# Side-chain replacements in a minibinder against Vibrio cholerae Fur

The target was the ferric uptake regulation protein (Fur) of Vibrio cholerae serotype O1: MSDNNQALKDAGLKVTLPRLKILEVLQQPECQHISAEELYKKLIDLGEEIGLATVYRVLNQFDDAGIVTRHHFEGGKSVFELSTQHHHDHLVCLDCGEVIEFSDDVIEQRQKEIAAKYNVQLTNHSLYLYGKCGSDGSCKDNPNAHKPKK

The starting design was a 92-residue minibinder: RLLERLRHVEVNLLRGPPDEDAEEDEENLPETIPHDPREPLTPEVIAEMIREHVRRRGSYPKYVEIFEFHPELGSGQFRTQPASDYVPEADQ

A model of the two together, with the target as the first chain:
Amino acid sequence: MSDNNQALKDAGLKVTLPRLKILEVLQQPECQHISAEELYKKLIDLGEEIGLATVYRVLNQFDDAGIVTRHHFEGGKSVFELSTQHHHDHLVCLDCGEVIEFSDDVIEQRQKEIAAKYNVQLTNHSLYLYGKCGSDGSCKDNPNAHKPKK
Amino acid sequence: RLLERLRHVEVNLLRGPPDEDAEEDEENLPETIPHDPREPLTPEVIAEMIREHVRRRGSYPKYVEIFEFHPELGSGQFRTQPASDYVPEADQ
Repeated sequence: MSDNNQALKDAGLKVTLPRLKILEVLQQPECQHISAEELYKKLIDLGEEIGLATVYRVLNQFDDAGIVTRHHFEGGKSVFELSTQHHHDHLVCLDCGEVIEFSDDVIEQRQKEIAAKYNVQLTNHSLYLYGKCGSDGSCKDNPNAHKPKK
Repeated sequence: RLLERLRHVEVNLLRGPPDEDAEEDEENLPETIPHDPREPLTPEVIAEMIREHVRRRGSYPKYVEIFEFHPELGSGQFRTQPASDYVPEADQ
């Protein structure tokens, strides 16, 4: 909680109640990839009186300040997540819509090698992988279908 | 079916430009007025919203922000006008 005030200040944003409440929702584990509309509905459920315009504006401000990252996944809907210092990529199951975060050092190194081949210093990347649940699409009926194997 | 896909419309009455921080005092808080997207949002409707705001809050909102959100796209649009375009401050 006290860290949220400092996070806003560090990003150059004045601390306001709507900004704090939205940041608190974004930090919930179940809200890791959330649309503006879903966040608005969550705030209503928590008894907050924050309009959708305010939610959308704050999310845009957080994106501009680097507090959140906006994603446009296949299907057209924009979602937001808290930015981290640790980069991750996204694997999307088209059958159930689950978004799986991953990071892989071999992929990272290969991307740098490709950029160097063309005399480009790589400064950023975004990788979105889209697929289906196995050969039969059964993940729609199994919420644990995409748990990583050890 | 079209009604199930209608945009979300809000009129926000603001003390300062919308890209500034929110008001800290309860008396200076922005007022959000949902608007039925099936009804026209005319200048007269906005003017009455401004007059009612002044009656309730005792202060003139310097800006009117119209927000339209399109749920199927997950995106919204803002239009901001001085409140004086609808109701001059001197009349309040």

Every structure and binding effect described here was computed, not measured.

The site was a mostly helical surface centered on target Leu52, Ala53 and Tyr56, with Glu37 and Arg57 as charged neighbors. The binder covered it with beta strands bearing the aromatic residues Phe67, Phe69 and Phe78. Binder Glu10 hydrogen-bonded to the target backbone, and binder Glu65 formed a salt bridge with target Arg57.

Each step made replacements in the baseline, meaning the best binder design up to that point, and was compared with it.

## Step 1: F69Y

The predicted effect of F69Y on binding was favorable. On the binder's third strand, Phe69 had rested against target Ala36, Glu37, Leu52 and Tyr56. Tyrosine kept that packing and added a hydrogen bond to the Glu37 backbone, while binder Leu73 gained a backbone-to-backbone hydrogen bond with target Ser78. The hydroxyl probably anchored a ring that already fitted. F69Y entered the baseline.

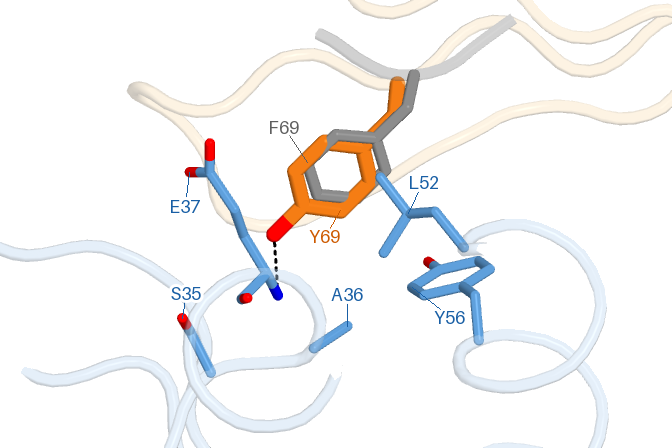
F69Y, with the old side chain in gray, the new one in orange, and target Ser35, Ala36, Glu37, Leu52 and Tyr56 in blue. Dashes in these pictures mark polar contacts in a single prediction; the text counts only contacts that most of the models share.

## Step 2: E10Y and G76F

The computed estimate was that E10Y with G76F greatly weakened binding. Binder Glu10, on the first strand, had hydrogen-bonded to the backbone of target Leu52 and Ala53, and the backbone of binder Gly76, on the fourth, to target Tyr56. The variant could not be placed reliably, so neither replacement could be singled out. Both were dropped.

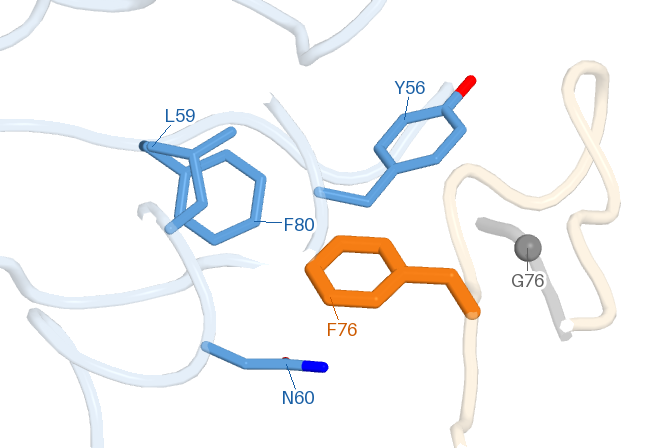
G76F with target Tyr56, Leu59, Asn60 and Phe80.

## Step 3: Y69I

Y69I seemed to diminish predicted affinity sharply. No dependable complex emerged to show what became of binder Tyr69's contacts. Isoleucine is hydrophobic too, but lacks the flat ring that had reached from target Ala36 to Tyr56, which suggested that shape mattered here. Tyrosine stayed.

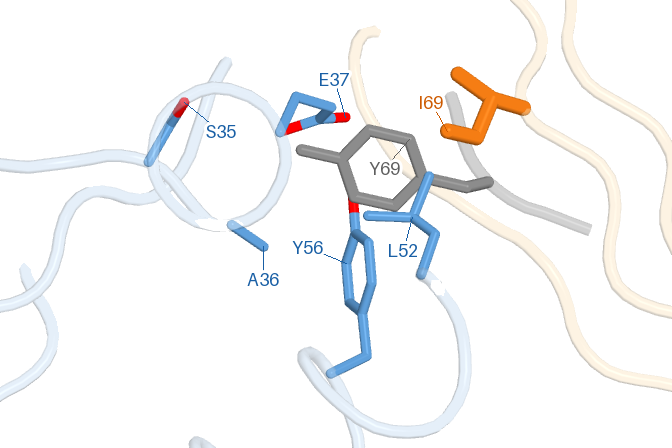
Y69I with target Ala36, Glu37, Leu52 and Tyr56.

## Step 4: F67T

With F67T, the binder's engagement with the target was expected to be severely impaired. Binder Phe67, on the third strand, had covered target Leu52, Ala53 and Tyr56. The variant's placement was uncertain, but a small, polar threonine probably could not cover this hydrophobic center. The baseline kept phenylalanine.

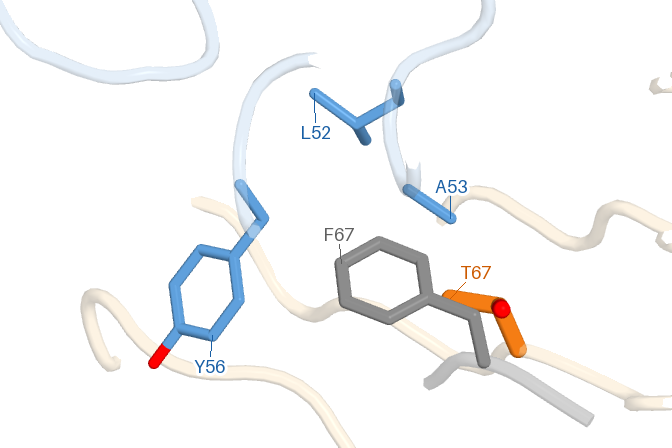
F67T with target Leu52, Ala53 and Tyr56.

## Step 5: G76L

Summary for G76L: a large predicted setback. Binder Leu76 packed against target Tyr56, but glycine's backbone hydrogen bond to that residue disappeared. Binder Tyr69 also lost its hydrogen bond and its contact with target Ala36 and Tyr56. New contacts elsewhere, including a salt bridge from binder Asp19 to target Arg57, did not compensate. A bulky side chain here may have kept the strand from approaching closely, and glycine was retained.

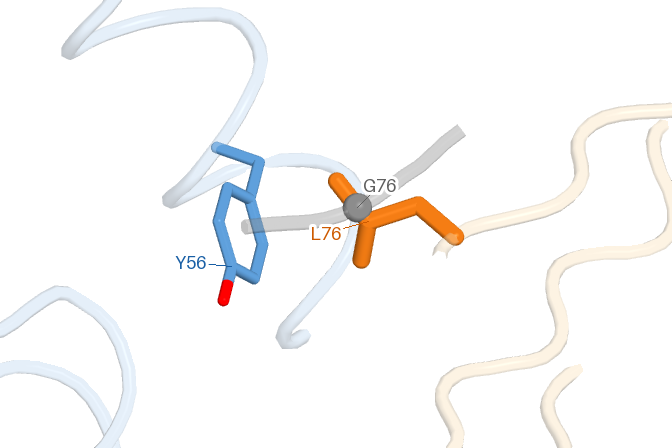
G76L with target Tyr56.

## Step 6: Y69V

The modelled effect of Y69V on binding was strongly detrimental. Valine only grazed target Glu37 and Leu52, where tyrosine had packed, and the backbone hydrogen bonds from binder Leu73 and Gly76 were lost. Although binder Arg7 gained a salt bridge with target Glu37, removing the ring apparently loosened the neighboring interface. The baseline stood.

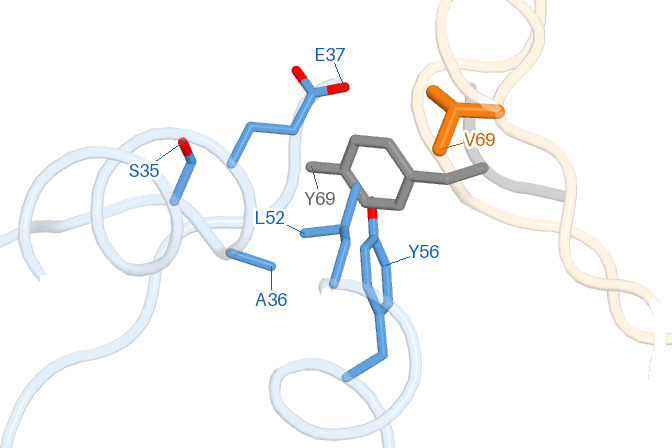
Y69V with target Ala36, Glu37, Leu52 and Tyr56.

## Step 7: H8M

The prediction was that H8M strengthened binding. On the binder's first strand, His8 had lain against target Tyr40 and Leu52; methionine kept Leu52 and exchanged Tyr40 for Glu37. Its flexible, nonpolar chain may have fitted better beside binder Tyr69, which also touched both of its partners. H8M was carried forward.

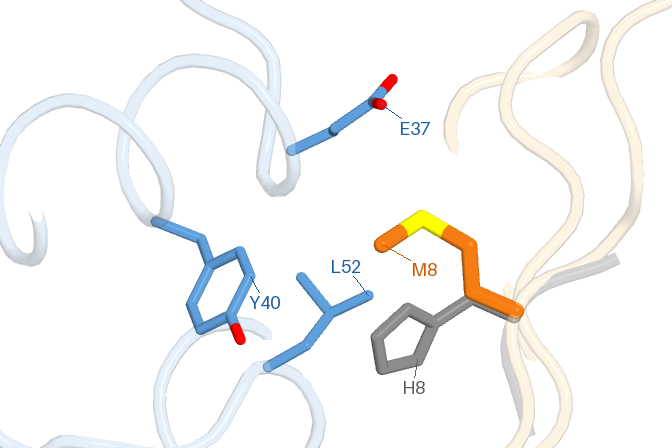
H8M with target Glu37, Tyr40 and Leu52.

## Step 8: Y69V

Y69V, now alongside binder Met8, appeared to cut computed affinity steeply. Tyrosine's packing and its hydrogen bond to target Glu37 gave way to a model with no trustworthy binding position. Methionine evidently could not make up for the missing ring, and valine was discarded.

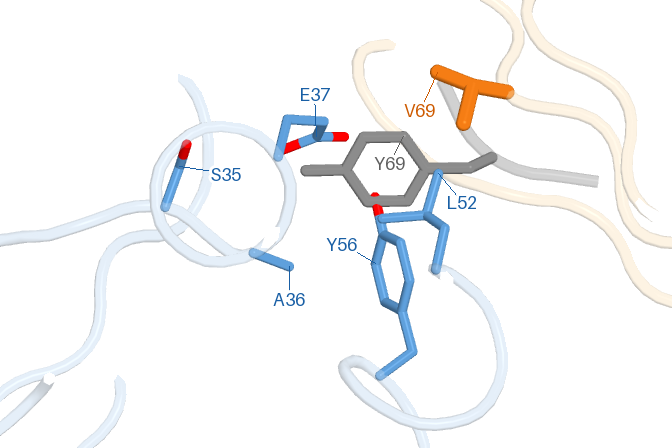
Y69V among target Ser35, Ala36, Glu37, Leu52 and Tyr56.

## Step 9: E24A and L73T

Once the binder took on E24A and L73T, its engagement was predicted to be enhanced. Both positions lay in loops. Binder residue 24 had no lasting target contact before or after, and Thr73 kept leucine's backbone hydrogen bond with target Ser78. Binder Asp21 lost its contact with target Lys14. These contacts did not explain the gain or show which replacement supplied it. Both joined the baseline.

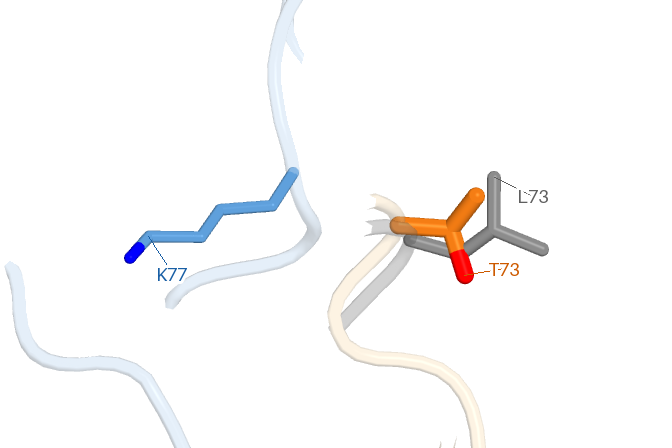
L73T with target Lys77.

## Step 10: E10Y

In summary, E10Y was a predicted setback. Binder Glu10 had packed against target Gly51 and Leu52 and hydrogen-bonded to the backbone of Leu52 and Ala53. Tyrosine kept only the Leu52 packing, and binder Met8 lost touch with target Glu37. A carboxylate suits the free backbone NH groups at the start of a helix, a role the aromatic ring probably could not fill. Glutamate stayed.

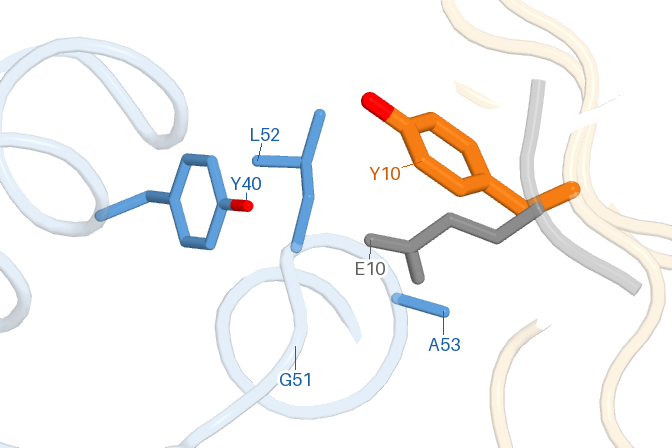
E10Y with target Tyr40, Gly51, Leu52 and Ala53.

## Step 11: E10D

The computed effect of E10D on binding was detrimental. Aspartate kept the charge but lost the hydrogen bonds, merely brushing target Leu52 and Ala53. Binder Met8 again parted from target Glu37. Because aspartate is one methylene shorter, the position appeared to need glutamate's reach as well as its carboxylate. The replacement was dropped.

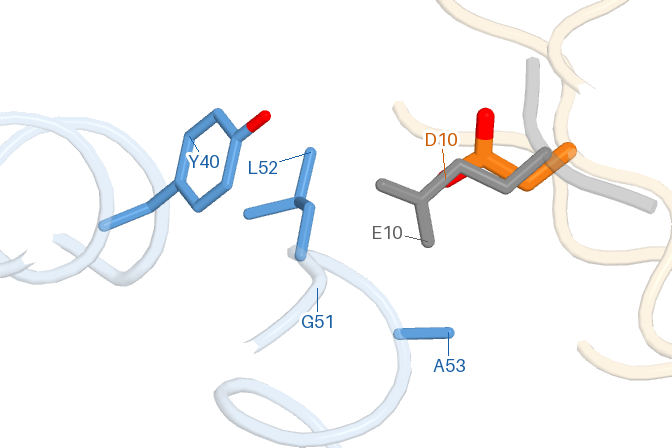
E10D with target Tyr40, Gly51, Leu52 and Ala53.

## Step 12: Y69A and G74Q

The expectation from modelling was that Y69A with G74Q weakened binding greatly. On the binder's fourth strand, Gly74 had hardly met the target, whereas glutamine hydrogen-bonded to target Ser35, Glu37 and the Ala36 backbone. Binder Ala69, however, scarcely reached tyrosine's former partners. The binder shifted, losing its Met8 packing and Thr73 hydrogen bond. Loss of the ring would fit earlier results, but the two effects were not separated. Neither replacement was kept.

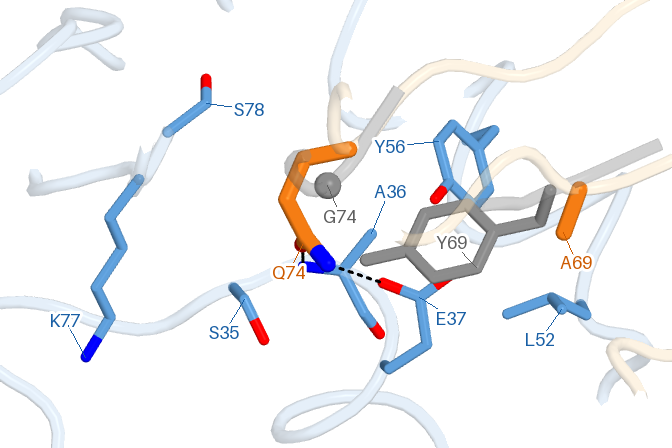
Y69A and G74Q with target Ser35, Ala36, Glu37, Leu52, Tyr56, Lys77 and Ser78.

## Step 13: D21W

D21W seemed to leave predicted affinity intact. Binder Asp21, in a loop, had no persistent contact in this baseline. Tryptophan lay against target Leu13 and Lys14 and hydrogen-bonded to the latter through its own backbone, while binder Glu20 paired with target Arg19. The cost of ordering a loop may have offset these additions. The baseline was unchanged.

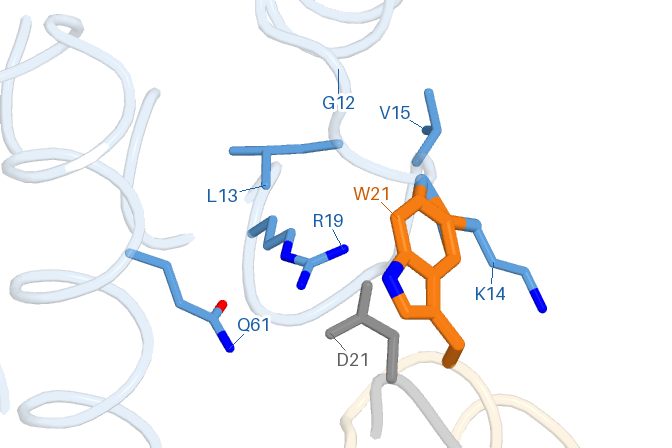
D21W with target Leu13, Lys14 and Arg19.

## Step 14: S75I

With S75I, modelled engagement with the target was roughly preserved. Binder Ser75, on the fourth strand, had only skimmed target Tyr56, and isoleucine added equally faint contact with target His72 and Ser78. It probably buried too little surface to matter, and serine remained.

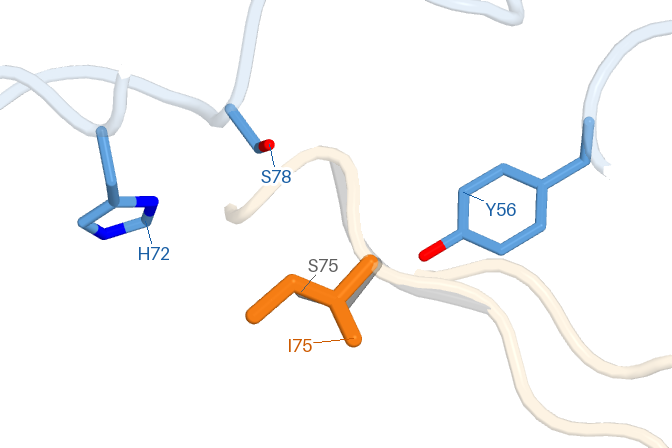
S75I with target Tyr56, His72 and Ser78.

## Step 15: Y69V

Summary for Y69V on this baseline: a large computed setback. This time valine did pack against target Glu37, Leu52 and Tyr56, but without tyrosine's Ala36 contact or hydrogen bond. The binder moved, and its Thr73 and Gly76 backbone hydrogen bonds broke, although its Gly74 gained one to target Tyr56. The short side chain apparently reached the surface only at its neighbors' expense, and it was not adopted.

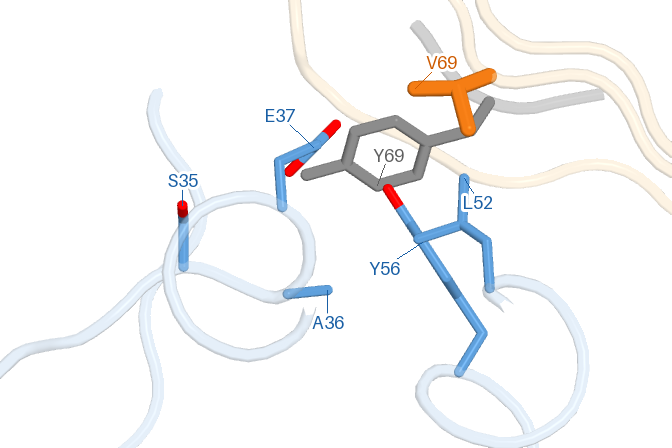
Y69V beside target Ala36, Glu37, Leu52 and Tyr56.

## Step 16: Y69I

The predicted effect of Y69I on binding was strongly detrimental. As in step 3, no reliable arrangement replaced the one with binder Tyr69 against target Glu37 and Tyr56. The intervening replacements had apparently not relaxed the need for a ring, so tyrosine stayed.

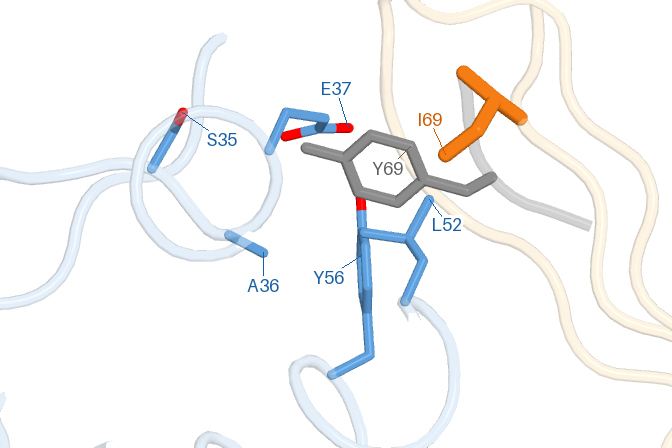
Y69I beside target Ser35, Ala36, Glu37, Leu52 and Tyr56.

## Step 17: E10Y and S75G

The computed estimate was that E10Y with S75G weakened binding. Binder Tyr10 again touched target Leu52 without glutamate's hydrogen bonds, while binder Gly75, like serine, hardly met target Tyr56. Binder Met8 and Phe78 lost contact with target Glu37 and Ala53, respectively, though binder Glu20 gained a salt bridge with target Arg57. Given step 10, E10Y alone could account for the decline. Both were dropped.

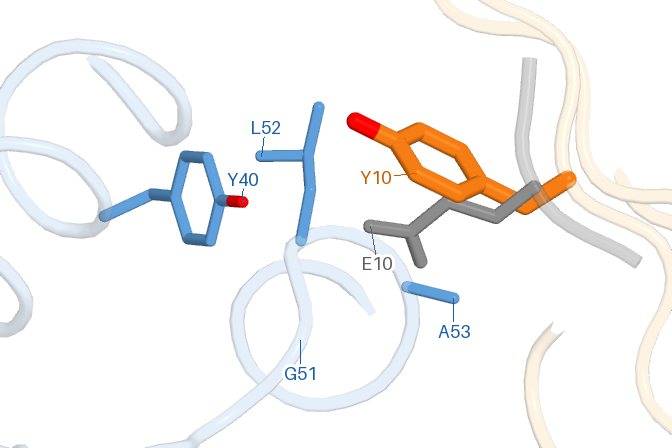
E10Y beside target Tyr40, Gly51, Leu52 and Ala53.

## Step 18: A24E

A24E appeared to leave modelled affinity about the same. Where binder Ala24 had made no stable contact, the restored glutamate formed a salt bridge with target Lys14, which binder Asp21 also engaged. Exposed charge pairs often add little because water competes for them. This reversal suggested that L73T had supplied the gain in step 9. Alanine remained in the baseline.

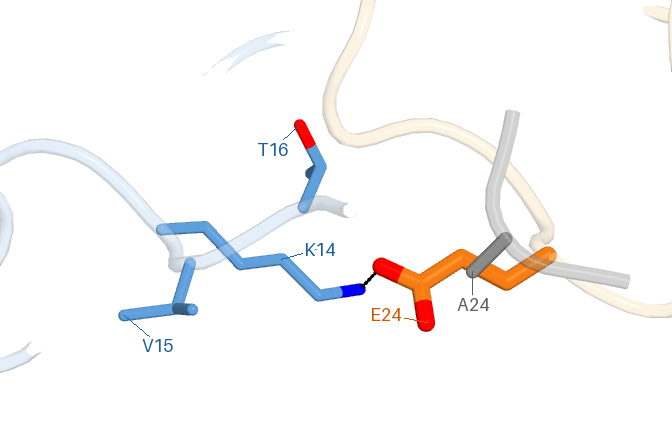
A24E with target Lys14, Val15 and Thr16.

## Step 19: F78Y

When the binder took on F78Y, its engagement was predicted to be preserved. The ring, on the fourth strand, still covered target Ala53, Tyr56 and Arg57, and the hydroxyl added hydrogen bonds to the backbone of Ala53 and Arg57. These may only have repaid the cost of taking the hydroxyl out of water. Phenylalanine was retained.

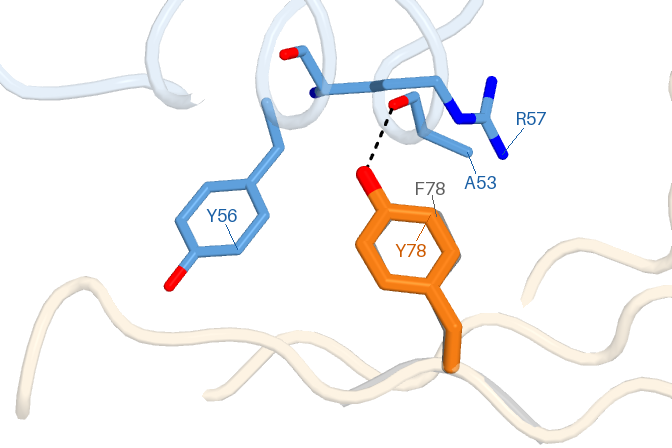
F78Y with target Ala53, Tyr56 and Arg57.

## The resulting design

The best design was the baseline set in step 9, carrying H8M, E24A, F69Y and L73T. It was predicted to bind far better than the starting design, with moderate confidence in the modelled interface.

Its sequence was: RLLERLRMVEVNLLRGPPDEDAEADEENLPETIPHDPREPLTPEVIAEMIREHVRRRGSYPKYVEIFEYHPETGSGQFRTQPASDYVPEADQ

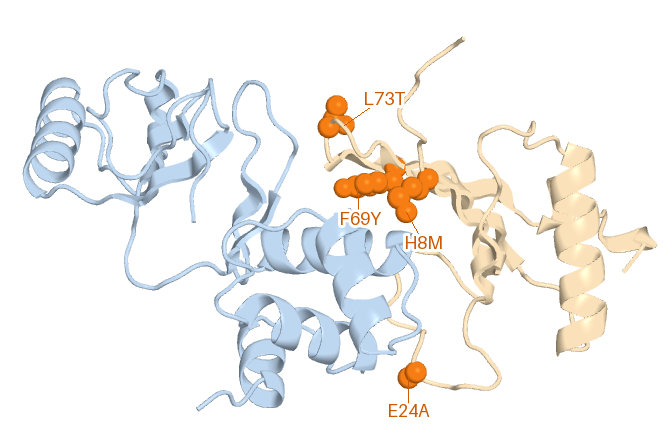
The whole final complex, with the target in pale blue, the binder in pale orange and side chains that differ from the start as orange spheres.

## What this target wanted from a binder

The predictions favored a sheet presenting aromatic rings to target Leu52, Ala53 and Tyr56: phenylalanine at binder position 67, phenylalanine or tyrosine at 78, and tyrosine at 69, whose hydroxyl reached the target Glu37 backbone. Around that core they favored methionine over histidine at binder position 8, glutamate at 10 to reach the target backbone, glycine at 76 and, by inference, threonine at 73. Binder Glu65 kept its salt bridge with target Arg57, but was never varied.

The predictions argued against small or branched aliphatic residues at binder position 69, threonine at 67, bulk at 76, and a shorter or aromatic side chain at 10. Extra contacts from binder positions 21, 24 and 75 brought no clear predicted benefit, and new contacts at the edge did not make up for disturbing the aromatic core or the hydrogen bonds around it.